User: The target is a TNase-like domain-containing protein from Rhodobacterales.

Target sequence: MRFLLALLLFSFVAAPQAHADRLTGVASVIDGDTLEIRGQRIRLHGIDAPESRQLCATAEGQRWRCGQQAALSLADRIGRRQVSCTVRDIDRYGRFIAVCHQDGSDLNGWLVREGWAVAYRQYSRDYIRDENEASSARRNIWSGRFDMPWDWRRAQRGG

Starting minibinder: MSKRIRRRLKRYVRRNPGDPKAQALYKALKSGGGSADAIKSLSAEQREALIEFAQLIRREAER

The two are predicted to dock like this:
């Protein structure tokens, strides 16, 4: 019974479970729908925020920097805490297309629900209900008139 | 995954014939099914290859 004297304590050190589709870290905000985590550029799936130079109007017609405000609001929401992004695809610019969460909360949904981005129905139906809430409550970009971000981008290429 | 991205991935594999991670990534993503499911199923090595590929696309887009 020689094996009873050799109690080998193999410490099973479980490797941190890596999820191949998850990217986690402190995020830098590039614009209202674009993050950078650990050097990787991330485009938020299913939503479209006003471009950085895009202006919106209030109900009274006053112009405001809604693209910049969307990015600032996202940065304030994130703070310095970690963000976890579930990668769904890669685009032609080398960005990961992802849904990002913080503290279990969907940041893509939060942006739409707060009126900082629109639901990009061509790519996802997940945020339509959040958009309806924001528009009904006239939150932020919905407080007045604005061009849809894809229309604004098209106008800039033609102008 | 678009046809353009698949062509770039095929070219990347051809330029790196001694890199088994690149070949494994191409095989995993070539199927043309949902990209999210394919990405979810990548091994750690295949994920490293995907990150390198994304960086290559960015560098090419910046030229």
């Amino acid at each position: 019974m020689r094996f009873l004297l050799a109690l080998l304590l193999f410490s099973f050190v479980a490797a941190p479970q890596a999820h191949a589709d998850r990217l986690t870290g402190v995020a830098s905000v590039i614009d209202g729908d674009t993050l950078e985590i650990r050097g990787q550029r991330i485009r938020l799936h299913g939503i479209d925020a006003p471009e950085s130079r895009q202006l919106c109007a209030t109900a009274e017609g006053q112009r405001w920097r809604c693209g910049q405000q969307a990015a600032l609001s996202l940065a304030d929401r994130i703070g310095r805490r970690q963000v976890s992004c579930t990668v769904r695809d890669i685009d032609r610019y080398g960005r990961f297309i992802a849904v990002c969460h913080q503290d279990g909360s969907d940041l893509n949904g939060w942006l739409v629900r707060e009126g900082w981005a629109v639901a990009y129905r061509q790519y996802s139906r997940d945020y339509i209900r959040d958009e309806n809430e924001a528009s009904s409550a006239r939150r932020n970009i919905w407080s007045g008139r604005f061009d849809m971000p894809w229309d604004w981008r098209r106008a800039q290429r033609g102008g | 995954m678009s046809k353009r991205i698949r062509r770039r991935l095929k070219r990347y594999v051809r330029r790196n014939p001694g890199d088994p991670k690149a070949q494994a990534l191409y095989k995993a993503l070539k199927s043309g099914g949902g990209s999210a499911d394919a990405i979810k199923s990548l091994s750690a090595e295949q994920r490293e290859a995907l990150i390198e590929f994304a960086q290559l696309i960015r560098r090419e887009a910046e030229r």

All structures and binding effects here are computed, not measured. What do the binder mutations R8A and L50F do together?

Expert: In the starting design, our first reference, R8 hydrogen-bonds to the backbone of target R92, and L50 rests against target F96. The new design is predicted to bind far worse, with no reliable placement on the target. The lost hydrogen bond or the larger ring could be responsible, but the pair does not separate them.

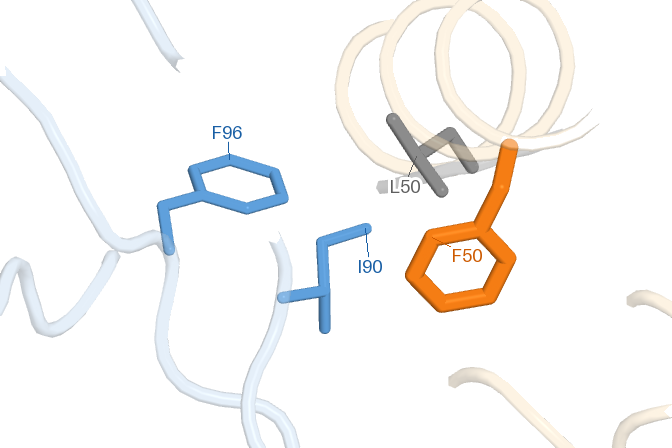
L50F beside target I90 and F96, with the old side chain gray, the new one orange and target residues blue. Throughout, dashed lines are the polar contacts of just the one model drawn; some don't hold up in repeat predictions, and the text doesn't count them.

User: What about M1K, A36D, K40N and R58L?

Expert: M1 grazes target D89 and I90, A36 shares a backbone hydrogen bond with target R88, and K40 touches target D21. R58 bonds to the backbone of target G39 and lies against target R41. The modelled interface deteriorates sharply, leaving no dependable pose from which to single out a cause. The start remains the reference.

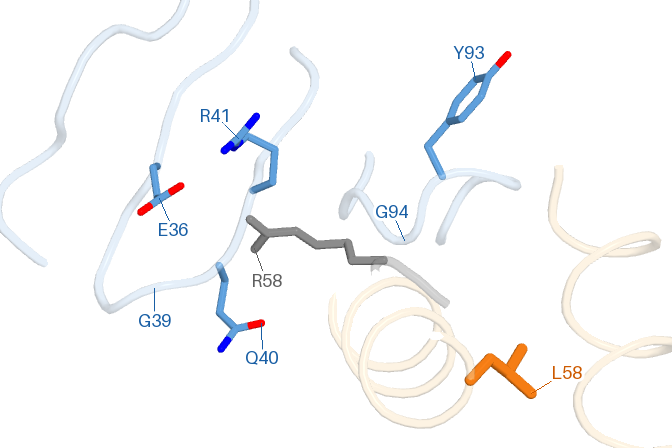
R58L overlaid on the reference pose, near target E36, G39 and R41.

User: And R47F alone?

Expert: R47 hydrogen-bonds to the target backbone at H19 and R22 and touches A20. The modelled interface improves. F47 packs against target A20, D21, R22, V87 and F96, although binder I39 and K40 lose contact with target D21. Covering the nonpolar V87 and F96 with a ring probably outweighs the lost hydrogen bonds. This design becomes the reference.

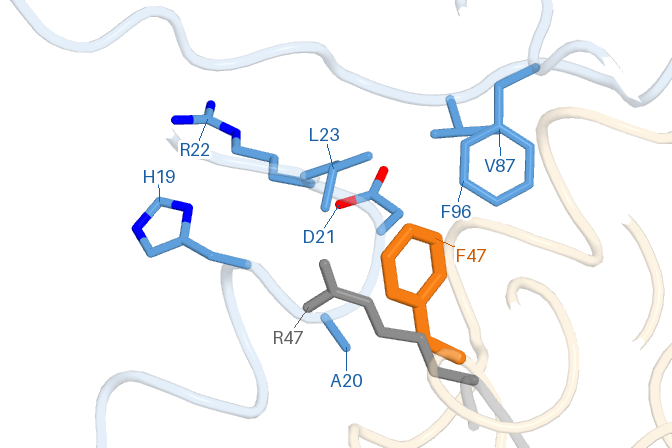
R47F among target H19, A20, D21, R22, V87 and F96.

User: What happens on adding L42Q, L50V, A54L and R58V?

Expert: L42 brushes target A20, L50 meets target F96, and A54 sits against target I90, G94 and F96. R58 keeps its earlier contacts and here forms a salt bridge with target E36. These mutations are predicted to destabilize the complex greatly, and the pose becomes uncertain. Leucine may be too large at position 54, though any of the changes could contribute.

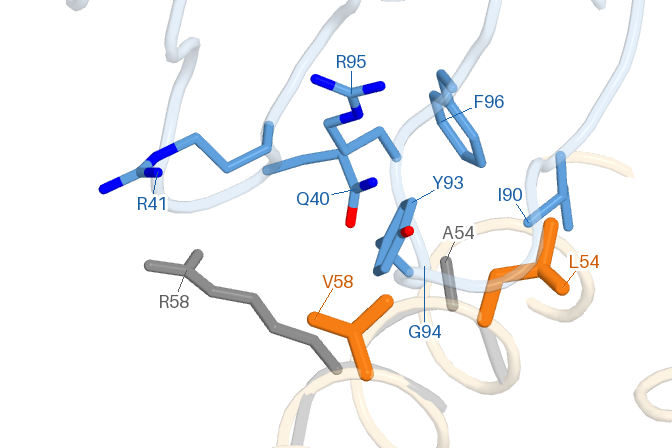
R58V and A54L overlaid on the reference pose, near target R41, I90, G94 and F96.

User: How does A54G fare?

Expert: It removes the methyl group facing target I90, G94 and F96, and the design is predicted to bind worse. G54 only skims target Q40, I90 and G94, and a new salt bridge from binder E48 to target R38 does not compensate. Glycine likely leaves a gap and may loosen helix 4, so A54 stays.

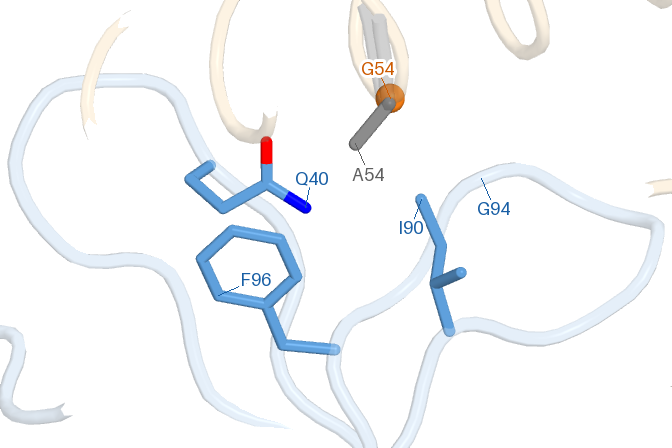
A54G beside target Q40, I90, G94 and F96.

User: What do S43T, L50F, I57V and R58T do?

Expert: S43 lightly touches target A20, L50 contacts target F96, and I57 lies on target Y93 and G94. R58 pairs with target E36 but is also near the positive R41. Together the mutations are predicted to stabilize the complex, and all enter the reference.

T43 still just brushes target A20, F50 reaches target I90 as well as F96, V57 retains target G94, and T58 hydrogen-bonds to the backbone of target Y93. Binder I5 and F53 also gain contact with target I90 as A54 loses it, and binder E48 pairs with target R38. More packing around I90 and less charge repulsion may explain the gain, but no single mutation can take the credit.

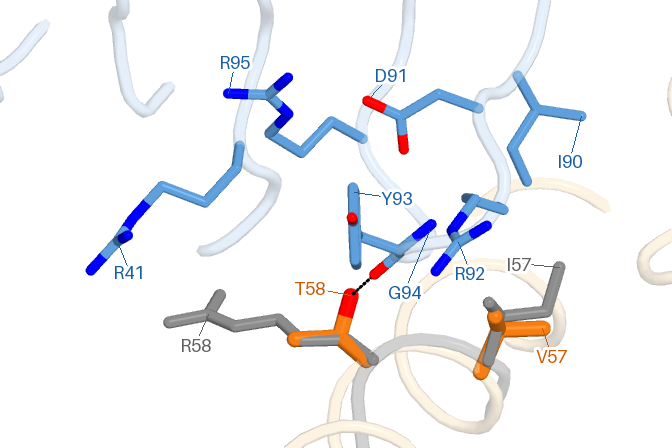
R58T and I57V near target R41, Y93 and G94.

User: How about I5F, A36S, I51R and T58N?

Expert: I5 contacts target I90, D91 and R92, and I51 contacts target F96. A36 and T58 bond to the target backbone at R88 and Y93, respectively. Predicted binding is about the same, so the reference stands.

S36 and N58 preserve those bonds, F5 covers target I90 and G94, and binder S2 gains a backbone bond to target I90. R51 touches target L23, Q40 and F96 and bonds to the backbone of target R38, but approaches its positive charge. Gains and costs may cancel.

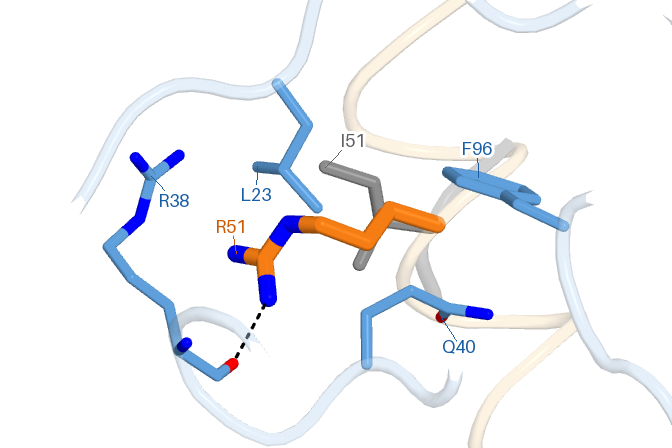
I51R among target L23, R38, Q40 and F96.

User: And I5F with S35V, A54G and L56M?

Expert: I5 lies along target I90 to R92, S35 hydrogen-bonds to target D89, A54 touches target F96, and L56 has no consistent partner. The design is predicted to bind much worse and has no trustworthy pose. A54G is a suspect, given its earlier effect, and valine also cannot make serine's side-chain hydrogen bond.

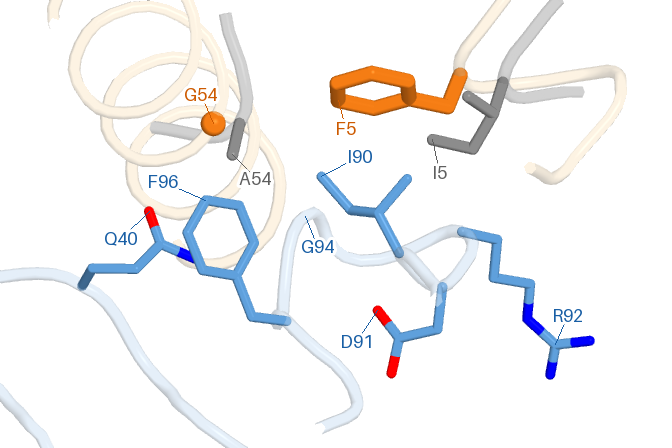
I5F and A54G near target I90, D91, R92, G94 and F96.

User: What does pairing M1D with A54G do?

Expert: M1 rests on target I90 in this reference, and A54 on target F96. The modelled interface deteriorates severely, and the binder cannot be placed with confidence. Both mutations remove nonpolar contact surface, so their costs may add up.

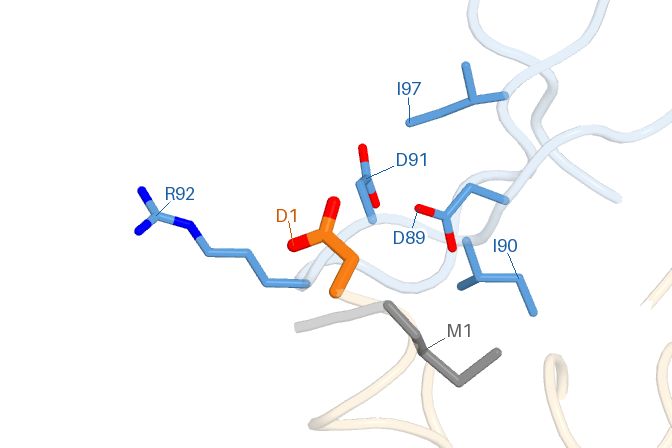
M1D near target D89, I90, D91 and R92.

User: And M1D by itself?

Expert: Only the methionine against target I90 changes. The design is predicted to bind worse, though less drastically, suggesting that A54G contributes to the pair's decline. D1 makes only a glancing contact with target R92. Aspartate is a poor partner for isoleucine and may be repelled by target D89 and D91. M1 stays.

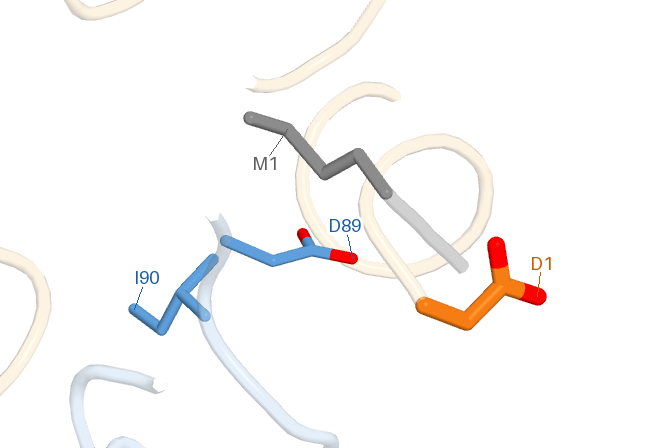
M1D beside target D89 and I90.

User: What about M1H, I39R, V57L and T58E?

Expert: M1 touches target I90, I39 sits against target D21, V87 and D89, V57 meets target G94, and T58 bonds to target Y93. The set is predicted to destabilize the complex strongly, with no clear pose. Despite the acidic neighbors, arginine may fit poorly where isoleucine covers V87, but its effect is not isolated.

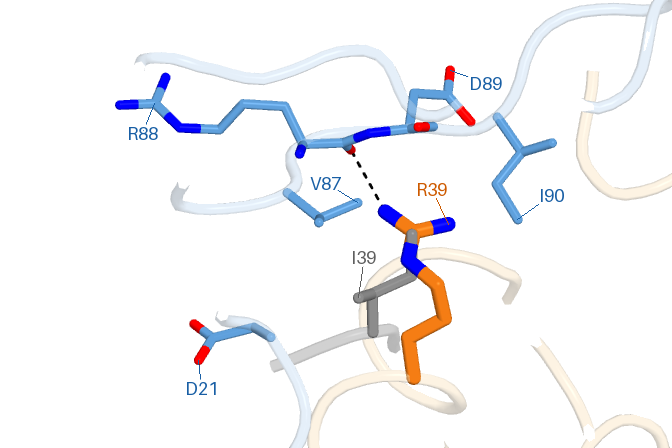
I39R near target D21, V87 and D89.

User: How do S35H, I39Y, Q55E and T58H fare?

Expert: S35 bonds to target D89, I39 covers target V87 and its neighbors, Q55 skims target R38 to Q40, and T58 bonds to target Y93. The modelled interface deteriorates greatly. With no reliable pose, contacts cannot explain why, although crowding by the rings at 35 and 39 is possible. The reference is unchanged.

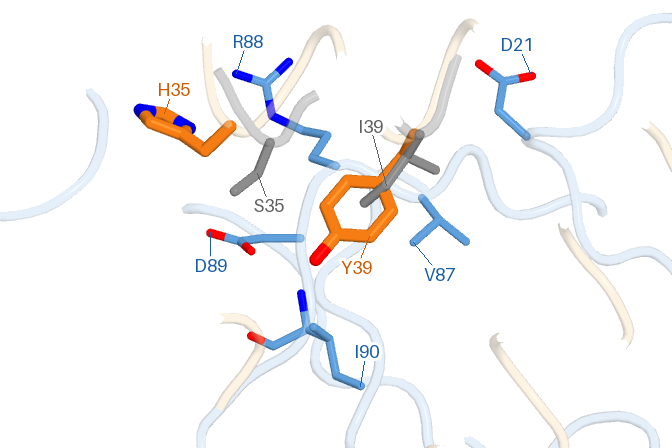
I39Y and S35H overlaid on the reference pose, near target D21, V87 and D89.

User: What happens with I5F and R6F?

Expert: Both sit in helix 1, where I5 contacts target I90, D91 and R92 and R6 has no lasting target contact. The design is predicted to bind better and becomes the reference.

F5 lies on target I90 and G94, while F6 finds no steady partner. Binder S2 gains hydrogen bonds to the target backbone at I90 and R92, as S35 and A36 lose theirs to target D89 and R88. The N-terminus may settle better along this strand. Still, I5F also appears in designs that bring no gain, and an indirect effect of R6F is possible.

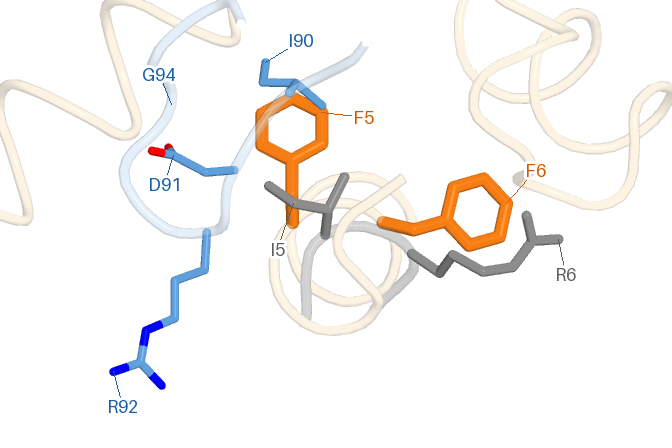
I5F and R6F with target I90, D91, R92 and G94.

User: What does T58W do?

Expert: T58 hydrogen-bonds to the backbone of target Y93. The predicted stability of the complex is essentially unchanged. W58 spreads over target R41, Y93 and R95 and bonds to Y93 through its own backbone. This site seems to accept bulk without rewarding it, so T58 stays.

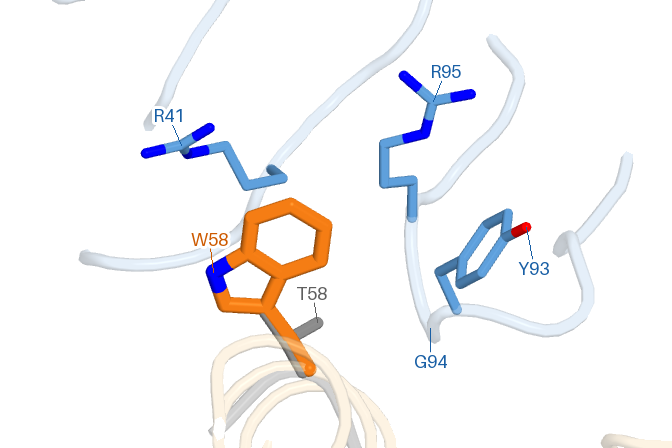
T58W beside target R41, Y93 and R95.

User: And A54N?

Expert: A54 now sits against target G94. The design is predicted to bind far worse. N54 hydrogen-bonds to target Q40 and the G94 backbone and touches I90, but binder S2 and R4 lose contacts with target R92. Fitting a larger polar group here probably shifts the binder and costs more than the new bonds return.

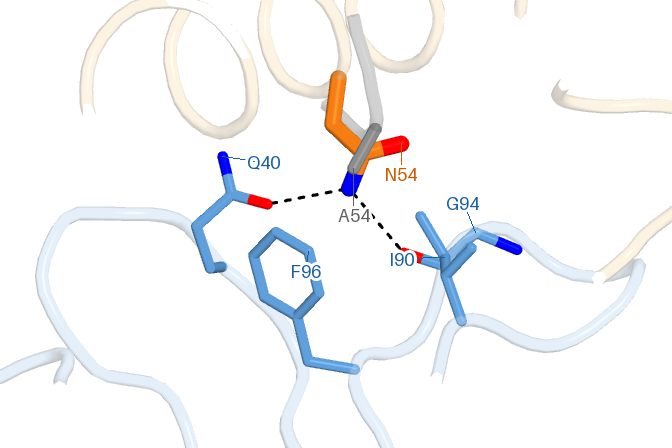
A54N among target Q40, I90, G94 and F96.

User: What about the reversion F50L?

Expert: F50 packs against target I90 and F96. The modelled interface holds about level, and the reference keeps F50. L50 reaches both residues, while binder I39 gains contact with target I90 and M1 loses it. Either hydrophobic side chain seems adequate, which points toward R8A as the problem in the first design, although the background differs.

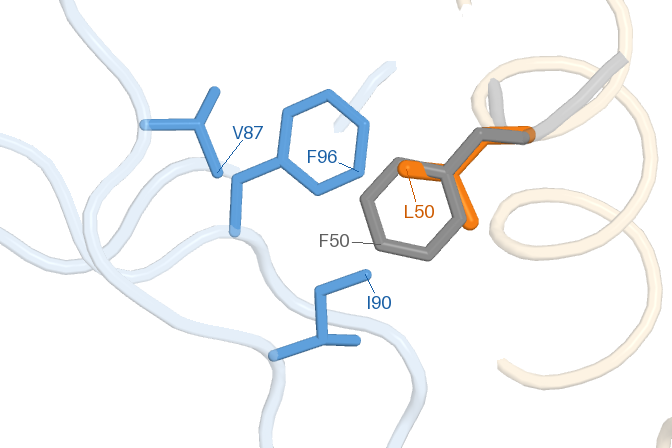
F50L beside target V87, I90 and F96.

User: Which design is best overall, and what does this target want from a binder?

Expert: The best carries I5F, R6F, S43T, R47F, L50F, I57V and R58T. It is predicted to bind far better than the start, with a confidently modelled interface.

Final sequence: MSKRFFRRLKRYVRRNPGDPKAQALYKALKSGGGSADAIKSLTAEQFEAFIEFAQLVTREAER

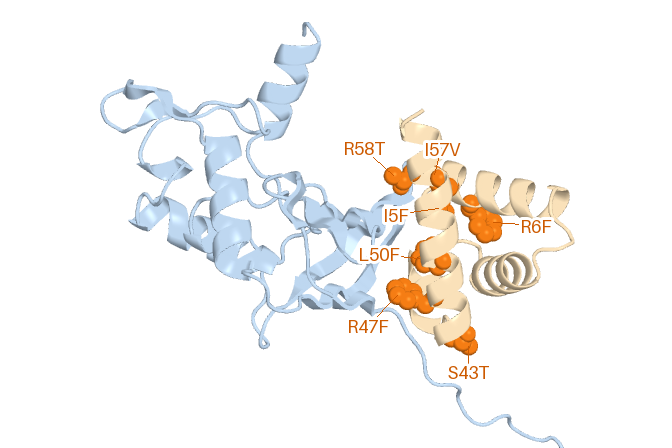
The final complex, with the target pale blue, the binder pale orange and side chains that differ from the start as orange spheres.

The predictions favor hydrophobic coverage of target V87, I90 and F96. Phenylalanine at binder position 47 has the clearest support, alongside leucine or phenylalanine at 50 and the contacts of I39 and I51. Position 54 favors alanine, small but nonpolar, over both glycine and asparagine. At the N-terminus, M1 and F5 cover target I90 while S2 bonds to the target backbone.

Around this core, binder E48 and E62 form modelled salt bridges with target R38 and R41, though neither is tested by mutation. Position 58 accepts threonine or tryptophan, both bonding to the backbone of target Y93.

The predictions disfavor aspartate at position 1 and, less certainly because other mutations accompany them, leucine at 54, arginine or tyrosine at 39, and loss of R8. They favor a close nonpolar fit in the core over extra hydrogen bonds that disturb it.